Substitutions in a minibinder against a Campylobacter upsaliensis DUF2726 protein

Target, the DUF2726 domain-containing protein: MLNISTTIKSKNLMRRQELLIYKRLINCKKIQEKFFICPQVPIKAFIAEKEEKKEGSYSEVFNLYNQLYVDFLLISKKDACPFAVLEFKL

Starting binder: DDSEERLKLKKELLKKASNSEKRGILYIFKDGKIDISIDDDPEITKKFIKKNSEVIKELIKIGLKALKEN

Here is the predicted structure of the unmutated complex.
Amino acid sequence: MLNISTTIKSKNLMRRQELLIYKRLINCKKIQEKFFICPQVPIKAFIAEKEEKKEGSYSEVFNLYNQLYVDFLLISKKDACPFAVLEFKL
Amino acid sequence: DDSEERLKLKKELLKKASNSEKRGILYIFKDGKIDISIDDDPEITKKFIKKNSEVIKELIKIGLKALKEN
Repeated sequence: MLNISTTIKSKNLMRRQELLIYKRLINCKKIQEKFFICPQVPIKAFIAEKEEKKEGSYSEVFNLYNQLYVDFLLISKKDACPFAVLEFKL
Repeated sequence: DDSEERLKLKKELLKKASNSEKRGILYIFKDGKIDISIDDDPEITKKFIKKNSEVIKELIKIGLKALKEN
């Protein structure tokens, strides 16, 4: 096992403004009835290429998506499919 | 600013990933505007908005409150 205890620390998942938005989302019945609300979701968790990478077409762009996150992902409670992405410029 | 370029990339990826199956993808911005982006095809956009109007209204309300919050 790597010596993790000396190189890492905890941090808040959400900034203050994002937490306030999250509280509004979870307190909205119409949203809570239908969706799970997922903060700080990496794009690669819910977006994939339709087929194997084609060289020279998408490979450079998709190398960047490893680092991309969305503020909130709403997924349907019925089937866990992505419904919406919410982005806030703070 | 790198965040503006990353936001543009996110929008393009989410639009390309959105298809006629079960999902729609929305964007809401805090920088004085609310921008909703679902699909490049306006007929798909219209159907999604019509089908999900109540949820979209609530998301817009929450975004507007976030823009006004002290």

Every structure and every effect on binding reported here was computed, not measured in an experiment.

1. A66→V changed a residue in the binder's second helix that rested against target I21. With valine present, the binder's hold was predicted to stay about the same, and the starting design remained the running best. V66 still met only I21, so the extra bulk apparently found nothing more to grip.

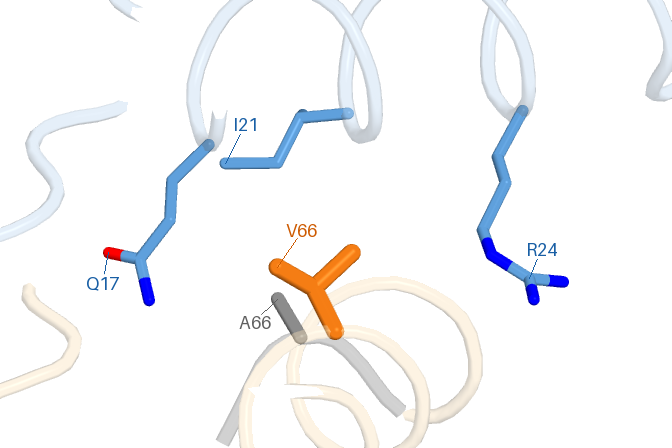
A66→V near target Q17, I21 and R24, with the old side chain gray, the new one orange and target residues blue. Here and below, any dashes link polar atoms that lie close in one sampled model; some don't hold up in repeat predictions, and the text doesn't count them.

2. L7→I, I28→V, F29→V and I62→R came together. Binder L7 had touched target E87, I28 had met L86, F29 had grazed E87, and I62 had lain against R24 and L25. Introducing the set lowered predicted affinity sharply, and it was dropped. I7 moved to target K89, V28 kept L86, and R62 traded its partners for C28. A positive charge near target R24 and L25 was a plausible cause, though not an isolated one.

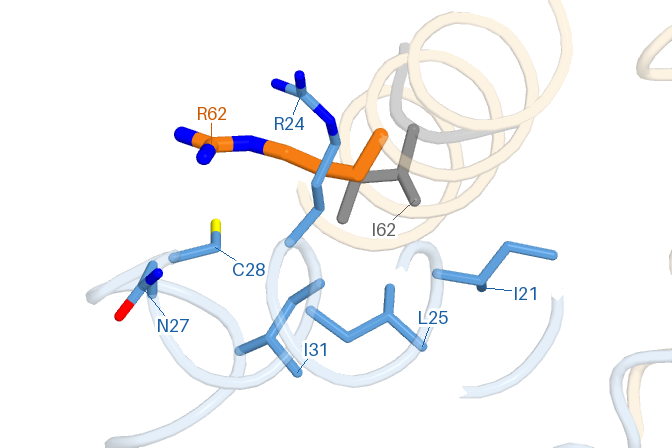
I62→R among target I21, R24, L25, N27, C28 and I31.

3. L59→N and E69→R altered the second helix, where L59 had nestled among target I31, L74 and L86, and E69 had formed a salt bridge with R24. The model estimated greatly diminished binding, and neither was kept. No reliable bound arrangement emerged. A polar amide in a hydrophobic patch and a reversed charge facing arginine could each have been responsible.

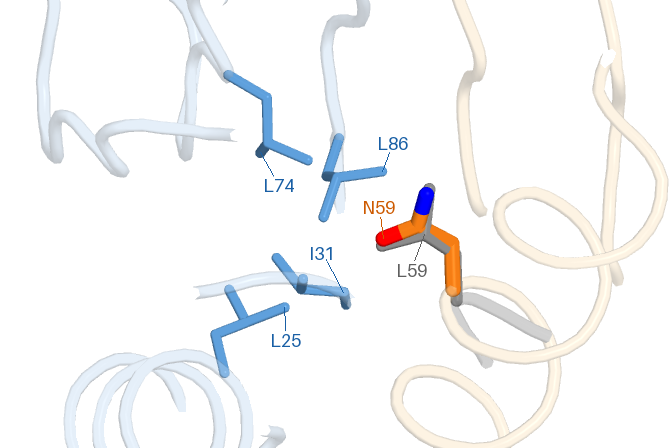
L59→N beside target L25, I31, L74 and L86.

4. E4→V, L13→Y, N52→F and A66→I were combined. The old residues had contacted target K89 (through a salt bridge), Y65, F83 and I21, respectively. The bottom line was far poorer predicted binding, so the running best stood. The binder could not be placed with confidence, leaving no contacts to show whether the lost charge or the larger side chains mattered.

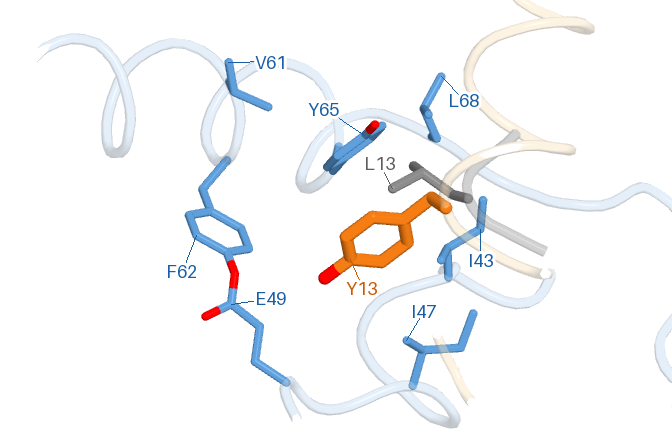
L13→Y with target I43, I47, E49, V61, F62, Y65 and L68.

5. V55→L enlarged a second-helix residue that touched target F35 and F83. It rendered the binder neither more nor less potent in the prediction and was not retained. L55 additionally reached target I31 and L74, but binder K10 lost I43 and L68, and N52 lost F83. The patch seemed to accept leucine, with gains and losses perhaps cancelling.

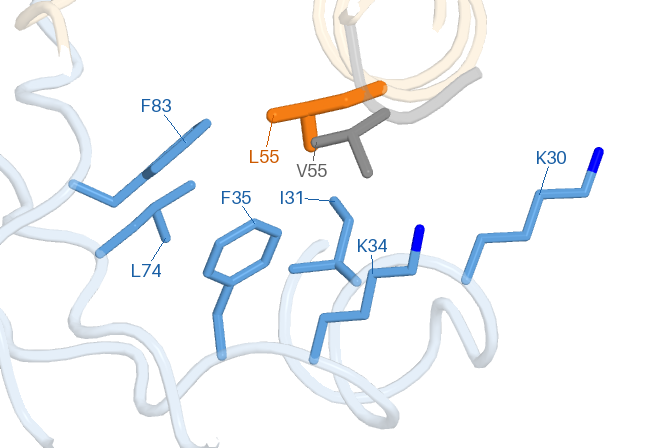
V55→L among target K30, I31, K34, F35, L74 and F83.

6. L26→W and K30→I lay in the binder's first strand, where L26 had brushed target A84, V85 and L86, and K30 had brushed K89. With both present, the predicted hold was essentially unchanged, and neither was adopted. W26 made backbone hydrogen bonds with target F83 and V85, and I30 with E87 and K89. This added strand pairing did not translate into an overall gain.

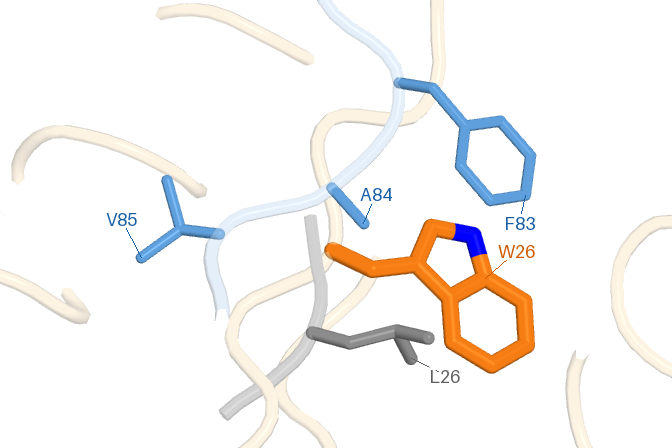
L26→W next to target F83, A84 and V85.

7. G24→Q replaced a loop glycine just before that strand, in faint contact with target P82, F83 and A84. Introducing it raised predicted affinity, and the variant became the running best. Q24 itself only skimmed P82 and F83, while binder I25 gained target A84 and E58 lost its salt bridge to K30. The contacts explained little, although replacing a flexible glycine may have steadied the start of the strand.

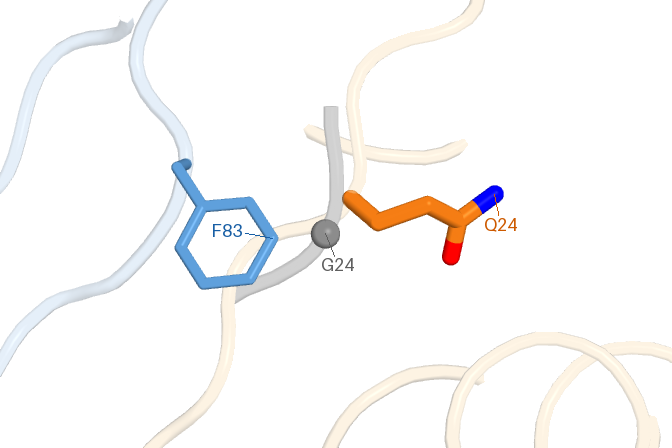
G24→Q beside target F83.

8. R6→S and I62→F were paired. Binder R6, in the first helix, had leaned on target L68, and I62 on R24 and L25. The model estimated much weaker binding, and both were discarded. S6 scarcely reached L68, while F62 added target I31 and binder A66 lost I21. The ring may have wedged the helix away, consistent with a need for moderate size at 62, but the shortened residue 6 could also have contributed.

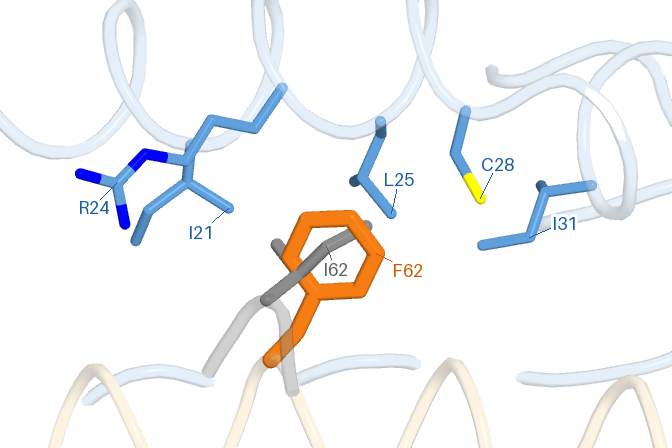
I62→F among target I21, R24, L25, C28 and I31.

9. L9→V and K10→Y changed the first helix. L9 had touched target L64 and L68, while K10 had lain along I43 and L68, hydrogen-bonded to the Y69 backbone and formed a salt bridge with E87. The net result was poorer predicted binding, and the pair was set aside. V9 had no stable partner. Y10 touched target I43 and V70 and hydrogen-bonded to E87, but the salt bridge and the bond to Y69 were gone, a likely cost.

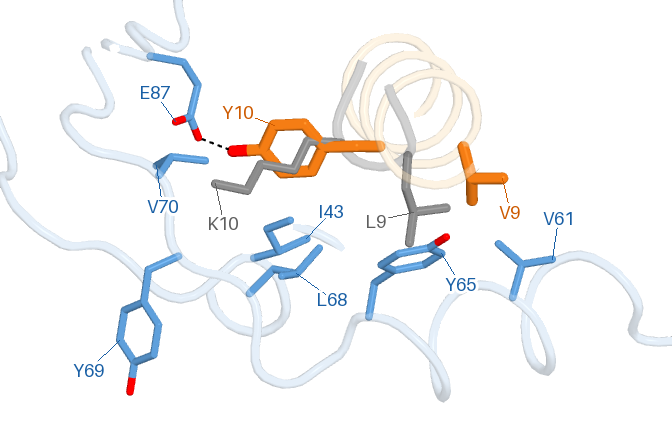
K10→Y and L9→V with target I43, V61, Y65, L68, Y69, V70 and E87.

10. L26→N and F29→M both fell in the first strand. In the running best, L26 had touched target A84 and paired with the V85 backbone, and F29 had grazed E87. The pair left predicted potency about level and was not carried forward. N26 largely withdrew, whereas M29 made backbone hydrogen bonds with target E87 and K89 and met F88 and L90. Gains at one end of the strand may have offset losses at the other.

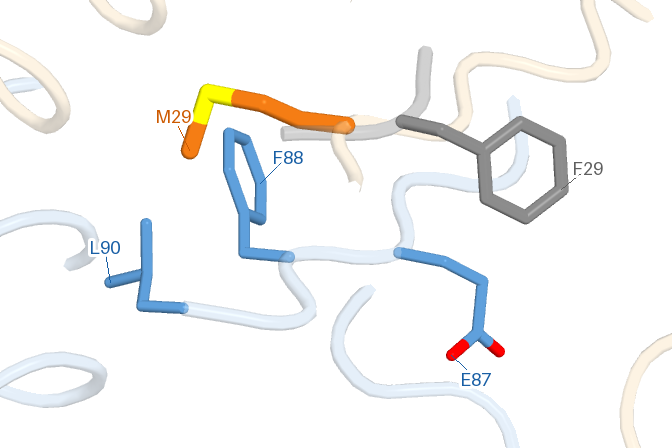
F29→M near target E87, F88 and L90.

11. L14→I and Y27→F came together. Binder L14, in the first helix, had contacted target F46, I47 and V85, and Y27 had contacted V85. With both present, the hold was predicted to tighten, giving a new running best. I14 kept only V85, while F27 settled against target L86 and made backbone hydrogen bonds with V85 and E87. Losing the hydroxyl may have suited the ring to these hydrophobic surroundings, but neither substitution was tested alone.

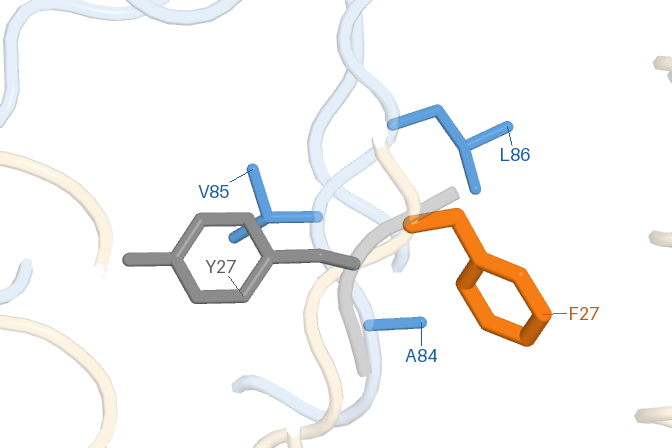
Y27→F beside target A84, V85 and L86.

12. A66→G removed a methyl group that by then touched target I21 and F88. Introducing it kept predicted affinity about the same, and alanine stayed. G66 made only slight contact with I21. As valine had also been neutral, this position seemed to contribute little among small residues.

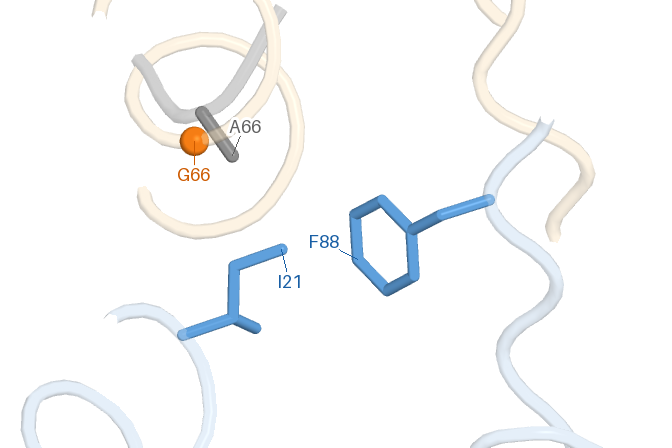
A66→G near target I21 and F88.

13. L26→W was paired with K65→Y. Binder L26 had rested on target V85, and K65, in the second helix, against the like-charged R24. The model estimated diminished binding, and the running best stood. W26 touched V85 and E87, and Y65 stayed against R24, but binder E69 lost its salt bridge to that arginine. Tryptophan had been tolerated in variant 6, so suspicion fell on the tyrosine, although the background differed.

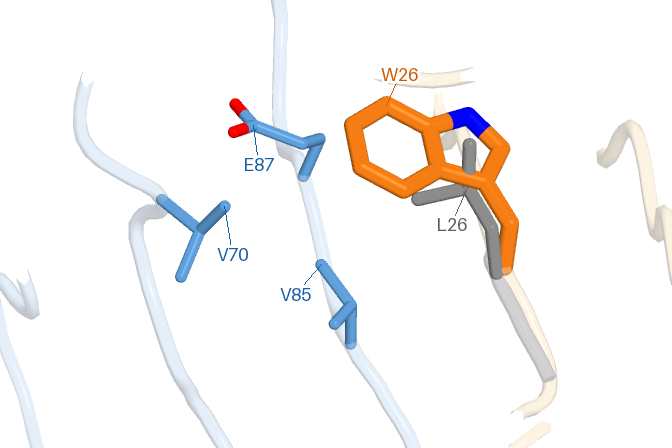
L26→W with target V70, V85 and E87.

14. L9→V, this time alone, shortened the residue touching target L64 and L68. On balance, predicted binding was unaffected, and leucine was retained. V9 kept L68 and gave up L64. This tolerance pointed to K10→Y as the likelier cause of the decline in variant 9.

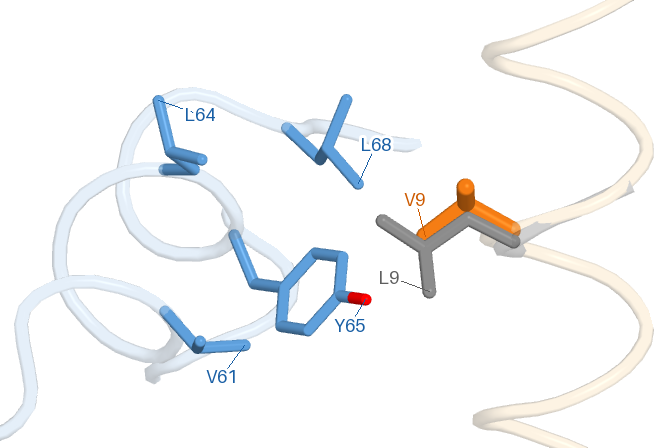
L9→V among target V61, L64, Y65 and L68.

15. I14→L, F27→R, E54→D and E58→K were combined. Binder I14 had touched target V85, and F27 had met L86 while pairing with V85 and E87. In the second helix, E54 had grazed target K30, and E58 had lain against C28, K30 and I31. The set rendered the binder far less potent in the prediction and was dropped. The binder shifted, R27 lost the backbone pairing, and binder I25 lost its bond to target F83. L14's regained contact with target F46 and D54's salt bridge to K30 did not compensate. Arginine probably disrupted the strand, and K58 may have been repelled by target K30.

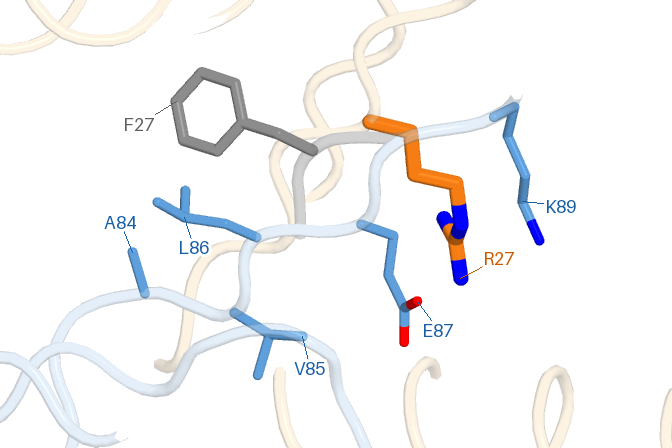
F27→R with target A84, V85, L86, E87 and K89.

16. L26→M, I34→V, I38→V and E54→D came together. Binder L26 had touched target V85 and E54 had grazed K30, while I34 in the second strand and I38 in a loop had no lasting target contact. With all four present, the hold was predicted to tighten, and this became the running best. M26 reached both V85 and E87, while V34, V38 and D54 stayed clear of the target. Flexible methionine may have fitted well, but tryptophan had reached the same residues without a gain, so changes within the binder's fold could equally have mattered.

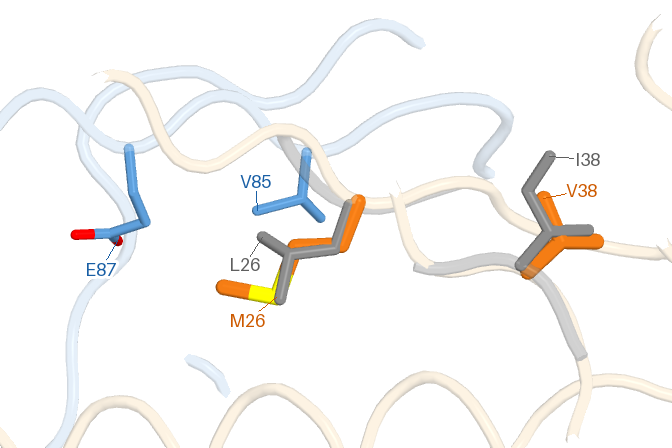
L26→M and I38→V, with target V85 and E87.

17. I14→V and T45→S trimmed a residue touching target V85 and a second-helix residue with no consistent target contact. Introducing them left predicted affinity about unchanged, and neither was kept. V14 still met V85, and S45 remained off the interface. A smaller hydrophobic residue apparently sufficed at 14.

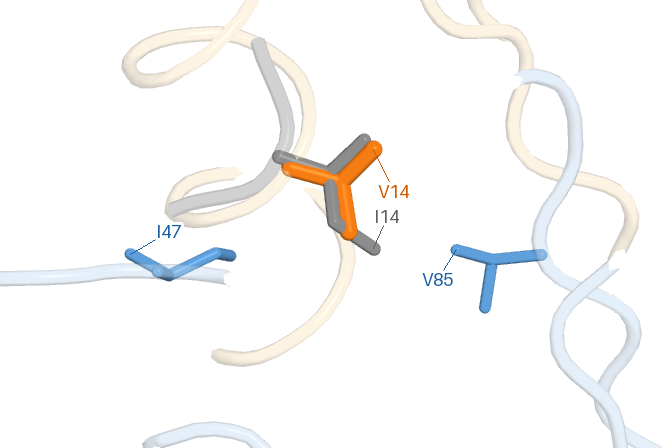
I14→V near target I47 and V85.

The overall best was variant 16, carrying L14→I, G24→Q, L26→M, Y27→F, I34→V, I38→V and E54→D. It was predicted to bind far better than the starting design, with a confidently modelled interface.

Its sequence: DDSEERLKLKKELIKKASNSEKRQIMFIFKDGKVDISVDDDPEITKKFIKKNSDVIKELIKIGLKALKEN

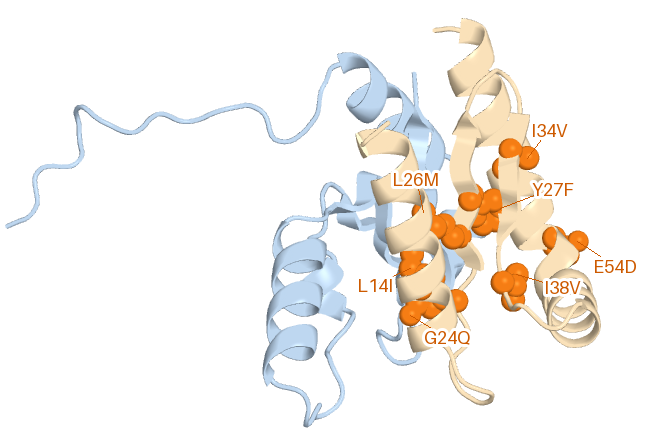
The whole final complex, with the target pale blue, the binder pale orange and side chains that differ from the start as orange spheres.

The predictions favored a binder strand that pairs its backbone with target F83 through K89, using binder I25, F27 and F29, with phenylalanine at 27 against target L86. Glutamine was preferred to glycine at 24, the only gain traced to a single substitution. On the first helix, they favored lysine at 10 for target E87 and the Y69 backbone. On the second, they favored aliphatic residues at 55, 59 and 62 for the surface formed by target L25, I31, F35, L74, F83 and L86, with glutamate at 69 facing R24. Binder positions 9, 14 and 66 tolerated modest size changes, and 26 accepted varied side chains.

The predictions argued against arginine at 27 or 62, asparagine at 59, aromatic rings at 10, 62 or 65, and positive charges at 58 or 69. Each of these appeared only alongside other substitutions, so the individual cautions remained inferences.